The starting design was a helical minibinder of 92 residues, set against a (2Fe-2S) ferredoxin domain-containing protein from Thermotogae. All structures and outcomes here were computed, so they are plausible predictions that no experiment has checked.

The target sequence, which may be one domain of the full protein: MEGVLVIIKVCMGSACLMKGSPEVSKRLVELVTEHGLSRFTTIKGSHCMGPCSDGVVVDIDEKRFTNISMHNVDDFFKKEILQRE

The starting binder: SNVEAVKAALREMVREHGAEQDEIFRTLRRDGELTTPQAAKMADYFIYFFALARANGLSPAEQREALEAWRDAAREQGHPHAARFLQEIINS

Predicted complex (target, then binder):
């Protein structure tokens, strides 16, 4: 959790934008700030990262996650950022 | 009408922020990536669009009309990267 720089990339391609990537990106920034992780976490935007199916594509470093939305972004953050080893 | 109010708000947004928008869209196309502040601004532009559409009860067809007005304003003001990106959304 502490001491490791984490790079999160949110897909800002046209398809993901219409599927909610703006809100997901903003929520992730809020969660990072709320948990005091701003010095350890960078959130960037990215052009198309691959096929979008049912939601927003988000990469954490080298690991790709699909189907991210406002419905699951808080649980996603908890699992993948807060509980990260 | 409700859609004309949204179109007017989007034209004003382009008048106030269009050059910045265009640079962000150019950066995304050129580099494949946006910095944190650029991504936040891009998110803010689209959140504003969706908030306007929701507050005014726009149908999907009216949302398309509003996107076309945004694209047209960008073209008229010399913002081709914004216009191209918006055209991609319109075509999707």

The binder's second helix ran across the middle of the site. Its M42, A43, F46, I47 and F50 covered a largely nonpolar patch around the target's M12, L17, M18 and P22, while its D44 formed a salt bridge with target K26. On one side, binder L28 and the stretch from G32 to T36 met the target's I43 to H47, a strand and the loop after it. On the other, F85 and I89 of the binder's fourth helix rested near target S14. Each variant was made from the best design so far, called the parent.

The replacement I47K, in the second helix, was predicted to bind far worse. Isoleucine had lain against the target's P22, E23 and K26, and with lysine the binder could not be placed reliably. Although target E23 offered an opposite charge, the position probably needed a nonpolar side chain to cover the proline ring and the carbon stems of its charged neighbours.

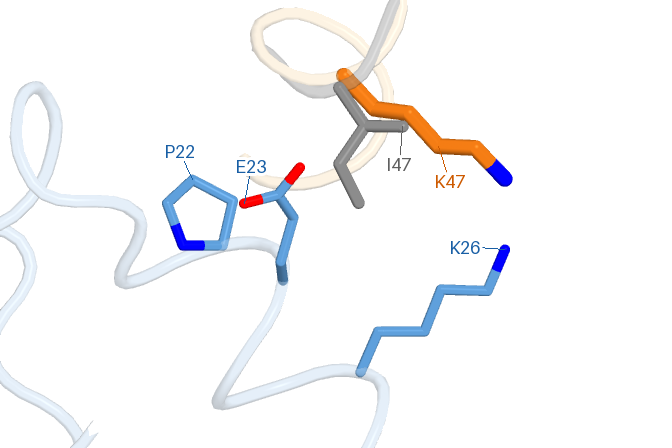
I47K beside target P22, E23 and K26, with the old side chain in gray, the new one in orange and target residues in blue. Throughout, dashed lines are the polar contacts of just the one model drawn; only those that persist from model to model count as bonds in the text.

With I89V and S92Q, near the binder's C-terminus, the modelled interaction got stronger. Valine kept the contacts that isoleucine had made with target S14 and M18. Serine had found no lasting partner, whereas the longer glutamine hydrogen-bonded to target S14 and lay against S14, A15 and M18. That extra reach is a plausible source of the gain, though neither replacement was tried alone. Both were carried forward.

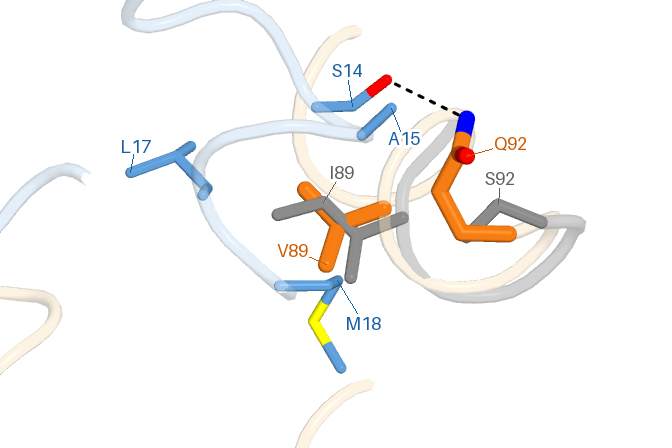
I89V and S92Q with target S14, A15, L17 and M18.

E88V, in the fourth helix, was predicted to weaken binding. Glutamate had only grazed target S14, and valine settled against it, but binder F85 lost touch with target G13 and binder Q92 with target M18. The new contact may have come at the price of shifting well-placed neighbours.

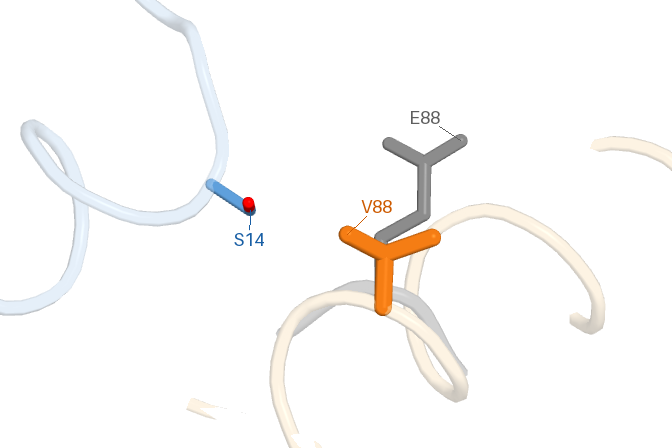
E88V next to target S14.

Combining E23R in the binder's first helix with L34P in the following loop sent computed binding sharply down. No dependable bound arrangement emerged. Binder E23 had made no regular contact, but L34 had rested on target G45 and shared a backbone hydrogen bond with it. Proline lacks an amide hydrogen and restricts the backbone's shape, which makes it the likelier cause, although the pair was not separated.

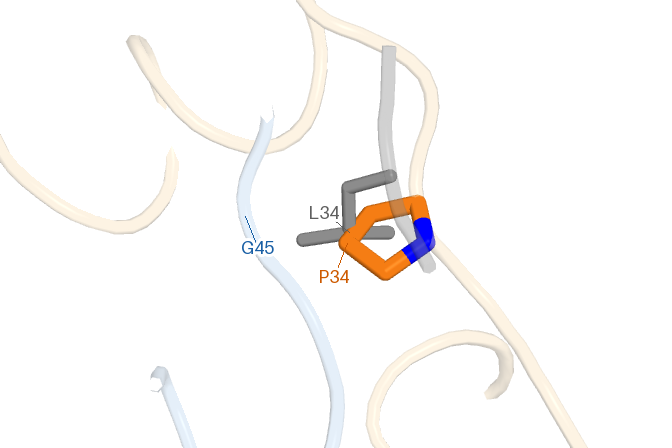
L34P next to target G45.

I47M left predicted binding about the same. Methionine covered target P22, E23 and K26 as isoleucine had, though binder F46 slipped off P22. A flexible nonpolar chain could apparently stand in for a branched one here. With nothing gained, the parent kept isoleucine.

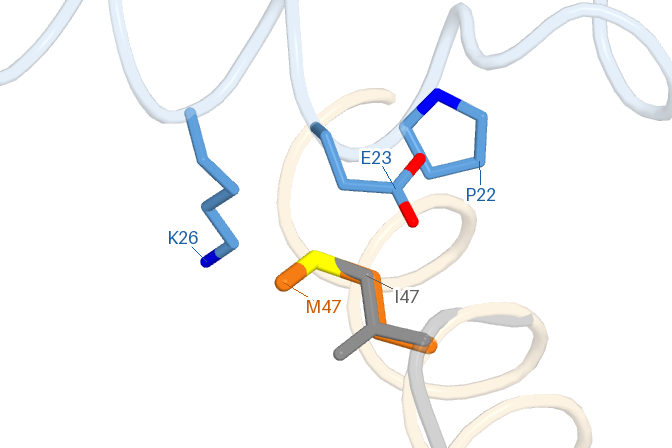
I47M with target P22, E23 and K26.

The variant carrying I47W and R54I, both in the second helix, was expected to be a much weaker binder. Position 54 had no lasting hold on the target before or after. Tryptophan at 47 gave up target P22 and E23 and only brushed K26, suggesting that its broad, rigid ring did not fit where the slimmer nonpolar chains had. An indirect effect of R54I could not be excluded.

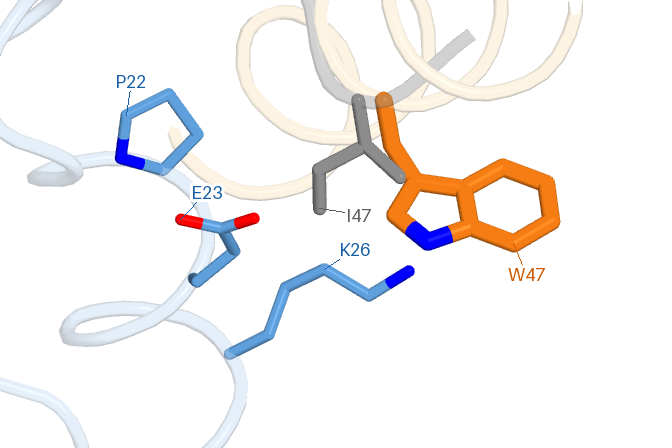
I47W with target P22, E23 and K26.

T36I, at the start of the second helix, was paired with I47N, and the modelled interaction became much weaker. Isoleucine at 36 touched target V29 and I43 but had no hydroxyl to keep threonine's hydrogen bond to the I43 backbone. The short, polar asparagine at 47 retained only target E23. Among other shifts, binder E33 lost its salt bridge to target K9, and binder L34 no longer leaned on target G45. Either replacement could have done the damage.

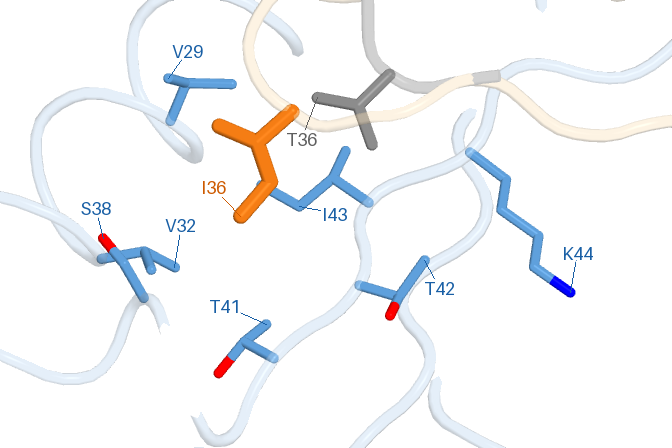
T36I among target residues including V29, T42, I43 and K44.

Computed binding went up with A40L, in the second helix. Alanine had scarcely reached target K26, while leucine lay against both K26 and V29 on the target's helix. The larger side chain probably helped by burying the valine and the hydrocarbon part of the lysine. This variant became the parent.

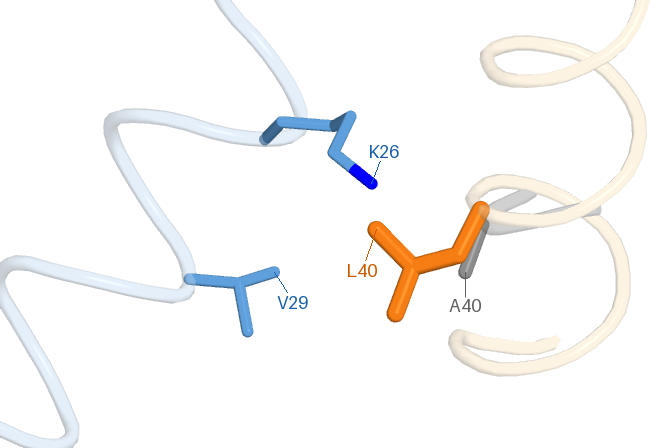
A40L with target K26 and V29.

F50R, further along the same helix, made little difference to computed binding. Phenylalanine had rested on target M18. Arginine instead hydrogen-bonded to the backbone of target L17 and formed a salt bridge with target E23, while binder Q92 also came away from M18. The polar gains seem to have roughly repaid the lost nonpolar contact, and F50 stayed.

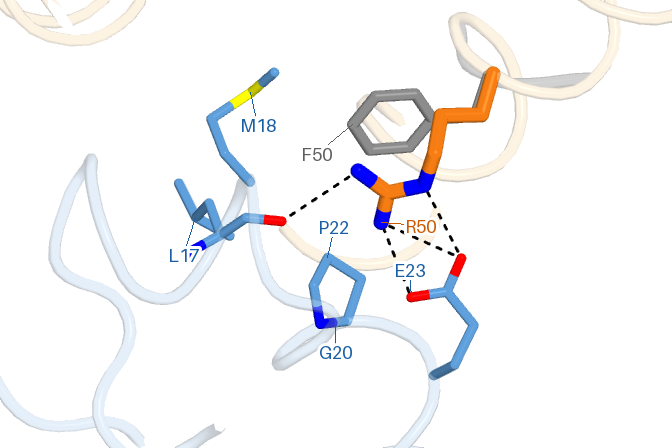
F50R with target L17, M18, G20, P22 and E23.

Together, L34W in the loop and F85L in the fourth helix were predicted to weaken binding greatly. Tryptophan preserved the backbone bond to target G45 and reached target M12, but binder M42 lost its own contact with M12. At 85, the phenyl ring had spanned target G13, S14 and L17, whereas leucine only skimmed L17. Crowding at one site, lost coverage at the other, or both could account for the result.

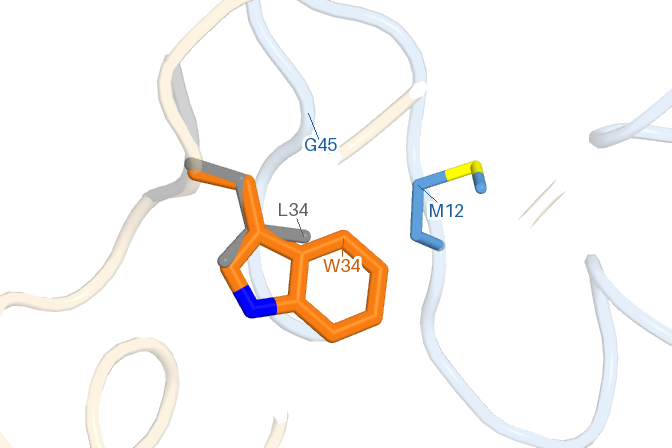
L34W with target M12 and G45.

With A19E, in the first helix, the modelled interaction was essentially unchanged. Neither alanine nor glutamate engaged the target consistently, so the added charge presumably had nothing to act on. The replacement was not kept.

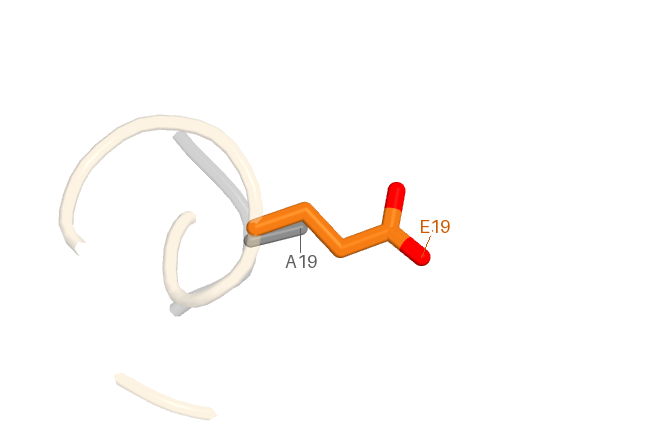
A19E, with no target residue near enough to be drawn.

The loop replacement L34E was predicted to bind far worse. Glutamate lay against target K44, giving up leucine's contact and backbone bond with target G45. Nearby, binder G32 lost its backbone bond to target H47, binder L28 left H47 too, and binder E33 lost its salt bridge to K44. Leucine's side chain therefore seems to have helped seat the whole loop, a job that a charged group, costly to bury, did poorly.

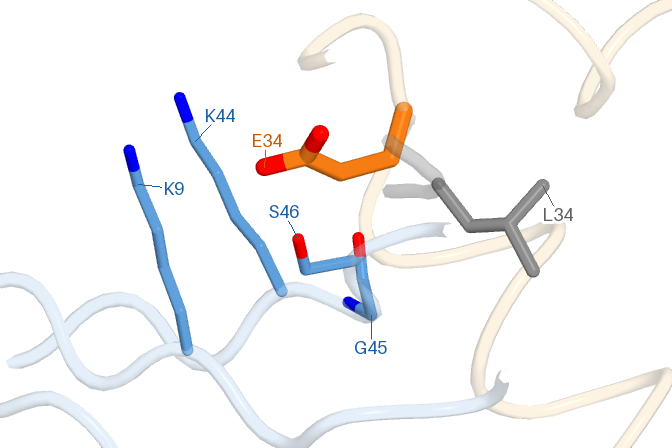
L34E with target K9, K44, G45 and S46.

Introducing T36Y and V89F gave what was expected to be a far weaker binder. Tyrosine met target V29 and I43 but lost the hydrogen bond to the I43 backbone, as isoleucine had. Phenylalanine at 89 added target L17 to S14 and M18, yet binder F85 lost target G13 and S14, and binder L40 lost target K26. The rings may have displaced their neighbours, though their separate effects were unknown.

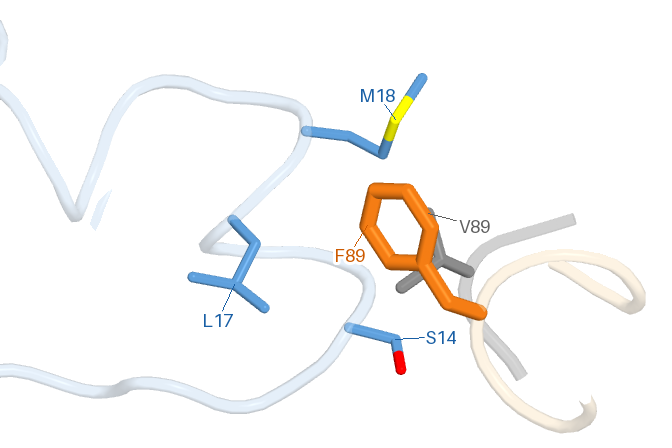
V89F with target S14, L17 and M18.

For A39R with I47M, both in the second helix, computed binding fell steeply. The complex had no trustworthy arrangement from which to read contacts. Since I47M alone had been tolerated in an earlier parent, suspicion fell on A39R. Alanine had sat just within reach of target M12 and G45, and arginine probably forced a long, charged group into a sheltered, largely nonpolar space.

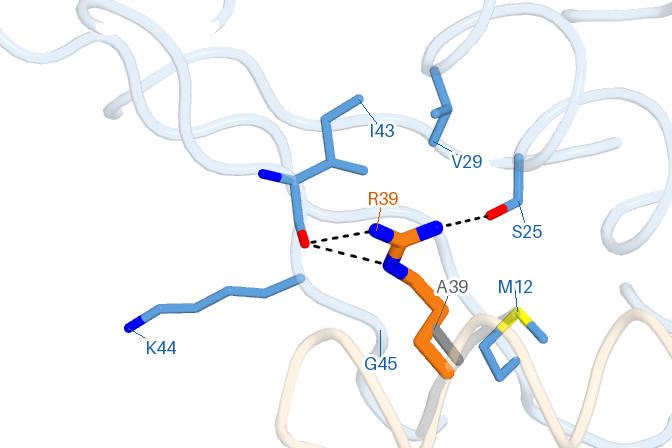
A39R with target M12, S25, V29, I43, K44 and G45.

A43V and A53V, also in the second helix, made the modelled interaction weaker. Position 53 had no regular partner in either form. At 43, valine kept target P22 but exchanged K26 for M12. Binder T36 gained contact with target I43, but binder L40 left target K26 and V29, and the salt bridge from binder D44 to K26 broke. A branched side chain at 43 may have propped the two helices apart, though it was not tested alone.

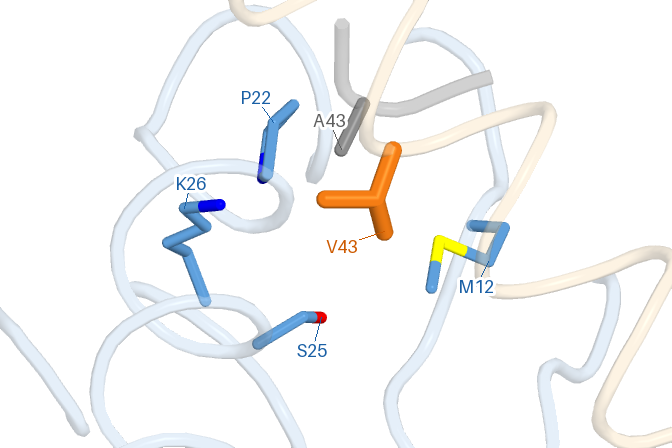
A43V with target M12, P22, S25 and K26.

The loop pair E33R and L34M was predicted to bind much worse. Glutamate had formed salt bridges with target K9 and K44, and arginine replaced them with a positive charge close to K44. With methionine at 34, the backbone bonded to target I43 instead of G45, suggesting that the loop had slid along the strand. Charge repulsion is a natural explanation, but methionine may have contributed.

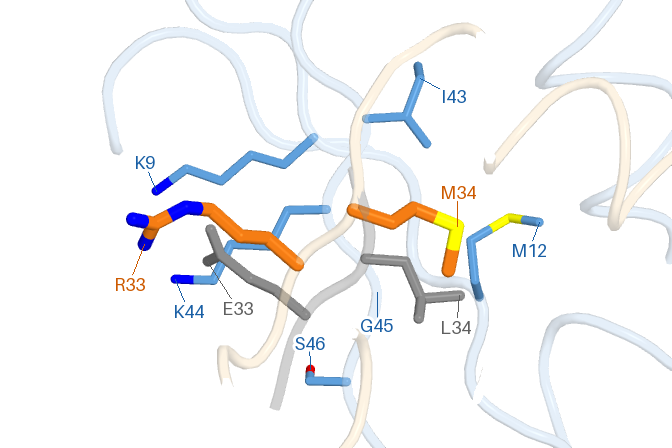
E33R and L34M with target K9, M12, I43, K44, G45 and S46.

Computed binding held about level with L28F, in the first helix. Phenylalanine met target M12, S46 and H47, just as leucine had, while binder L34 eased off target G45. There was apparently room for the ring but no benefit from it, so the parent retained leucine.

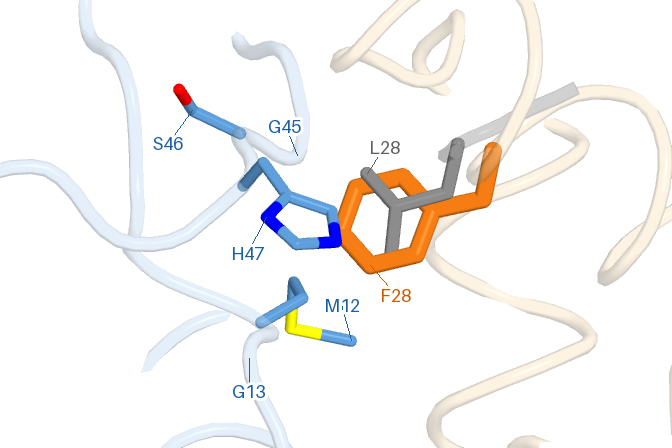
L28F with target M12, G13, G45, S46 and H47.

A39L, in the second helix, was predicted to strengthen binding. Where alanine had hardly touched target M12 and G45, leucine nestled among M12, S25, I43, K44 and G45, and binder F50 gained contact with target L17. Leucine probably filled a hollow between the target's helix and strand, which suggests that arginine's apparent trouble here lay in its charge or greater length. The replacement was kept.

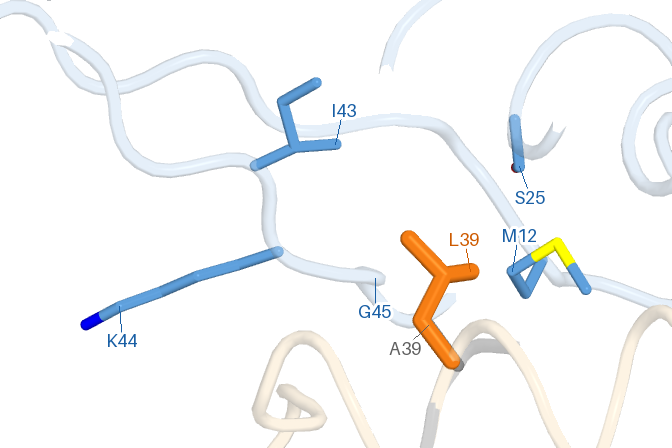
A39L with target M12, S25, I43, K44 and G45.

That variant, carrying A39L, A40L, I89V and S92Q, was the best overall. It had a confidently modelled interface and was predicted to bind far better than the starting design.

Its sequence: SNVEAVKAALREMVREHGAEQDEIFRTLRRDGELTTPQLLKMADYFIYFFALARANGLSPAEQREALEAWRDAAREQGHPHAARFLQEVINQ

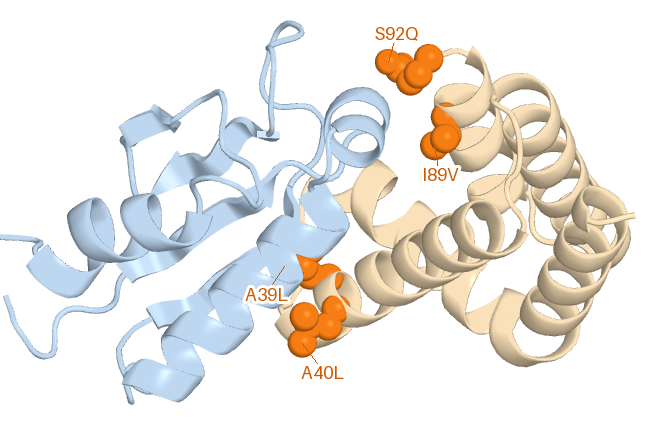
The whole final complex, with the target in pale blue, the binder in pale orange and the side chains that differ from the start as orange spheres.

Against this target, the predictions favored a second helix with nonpolar side chains sized to their spaces. That meant leucine at 39 between the target's helix and strand, leucine at 40 over target K26 and V29, and isoleucine or methionine at 47. A small alanine at 43 appeared to leave room for binder D44 to pair with target K26. Position 50 accepted either phenylalanine or arginine.

Along the target's strand, the favored binder had leucine or phenylalanine at 28, glutamate at 33 facing target K9 and K44, and leucine at 34, with its G32, L34 and T36 hydrogen-bonded to the target's backbone. Around target S14 to M18, it had phenylalanine at 85, a compact valine at 89 and a hydrogen-bonding glutamine at 92.

The predictions argued most directly against lysine at binder position 47, glutamate at 34 and valine at 88. On the less certain evidence of paired replacements, they also discouraged arginine at 33 or 39, proline at 34, the loss of threonine at 36 or of the ring at 85, asparagine at 47, and extra bulk at 34, 43, 47 or 89.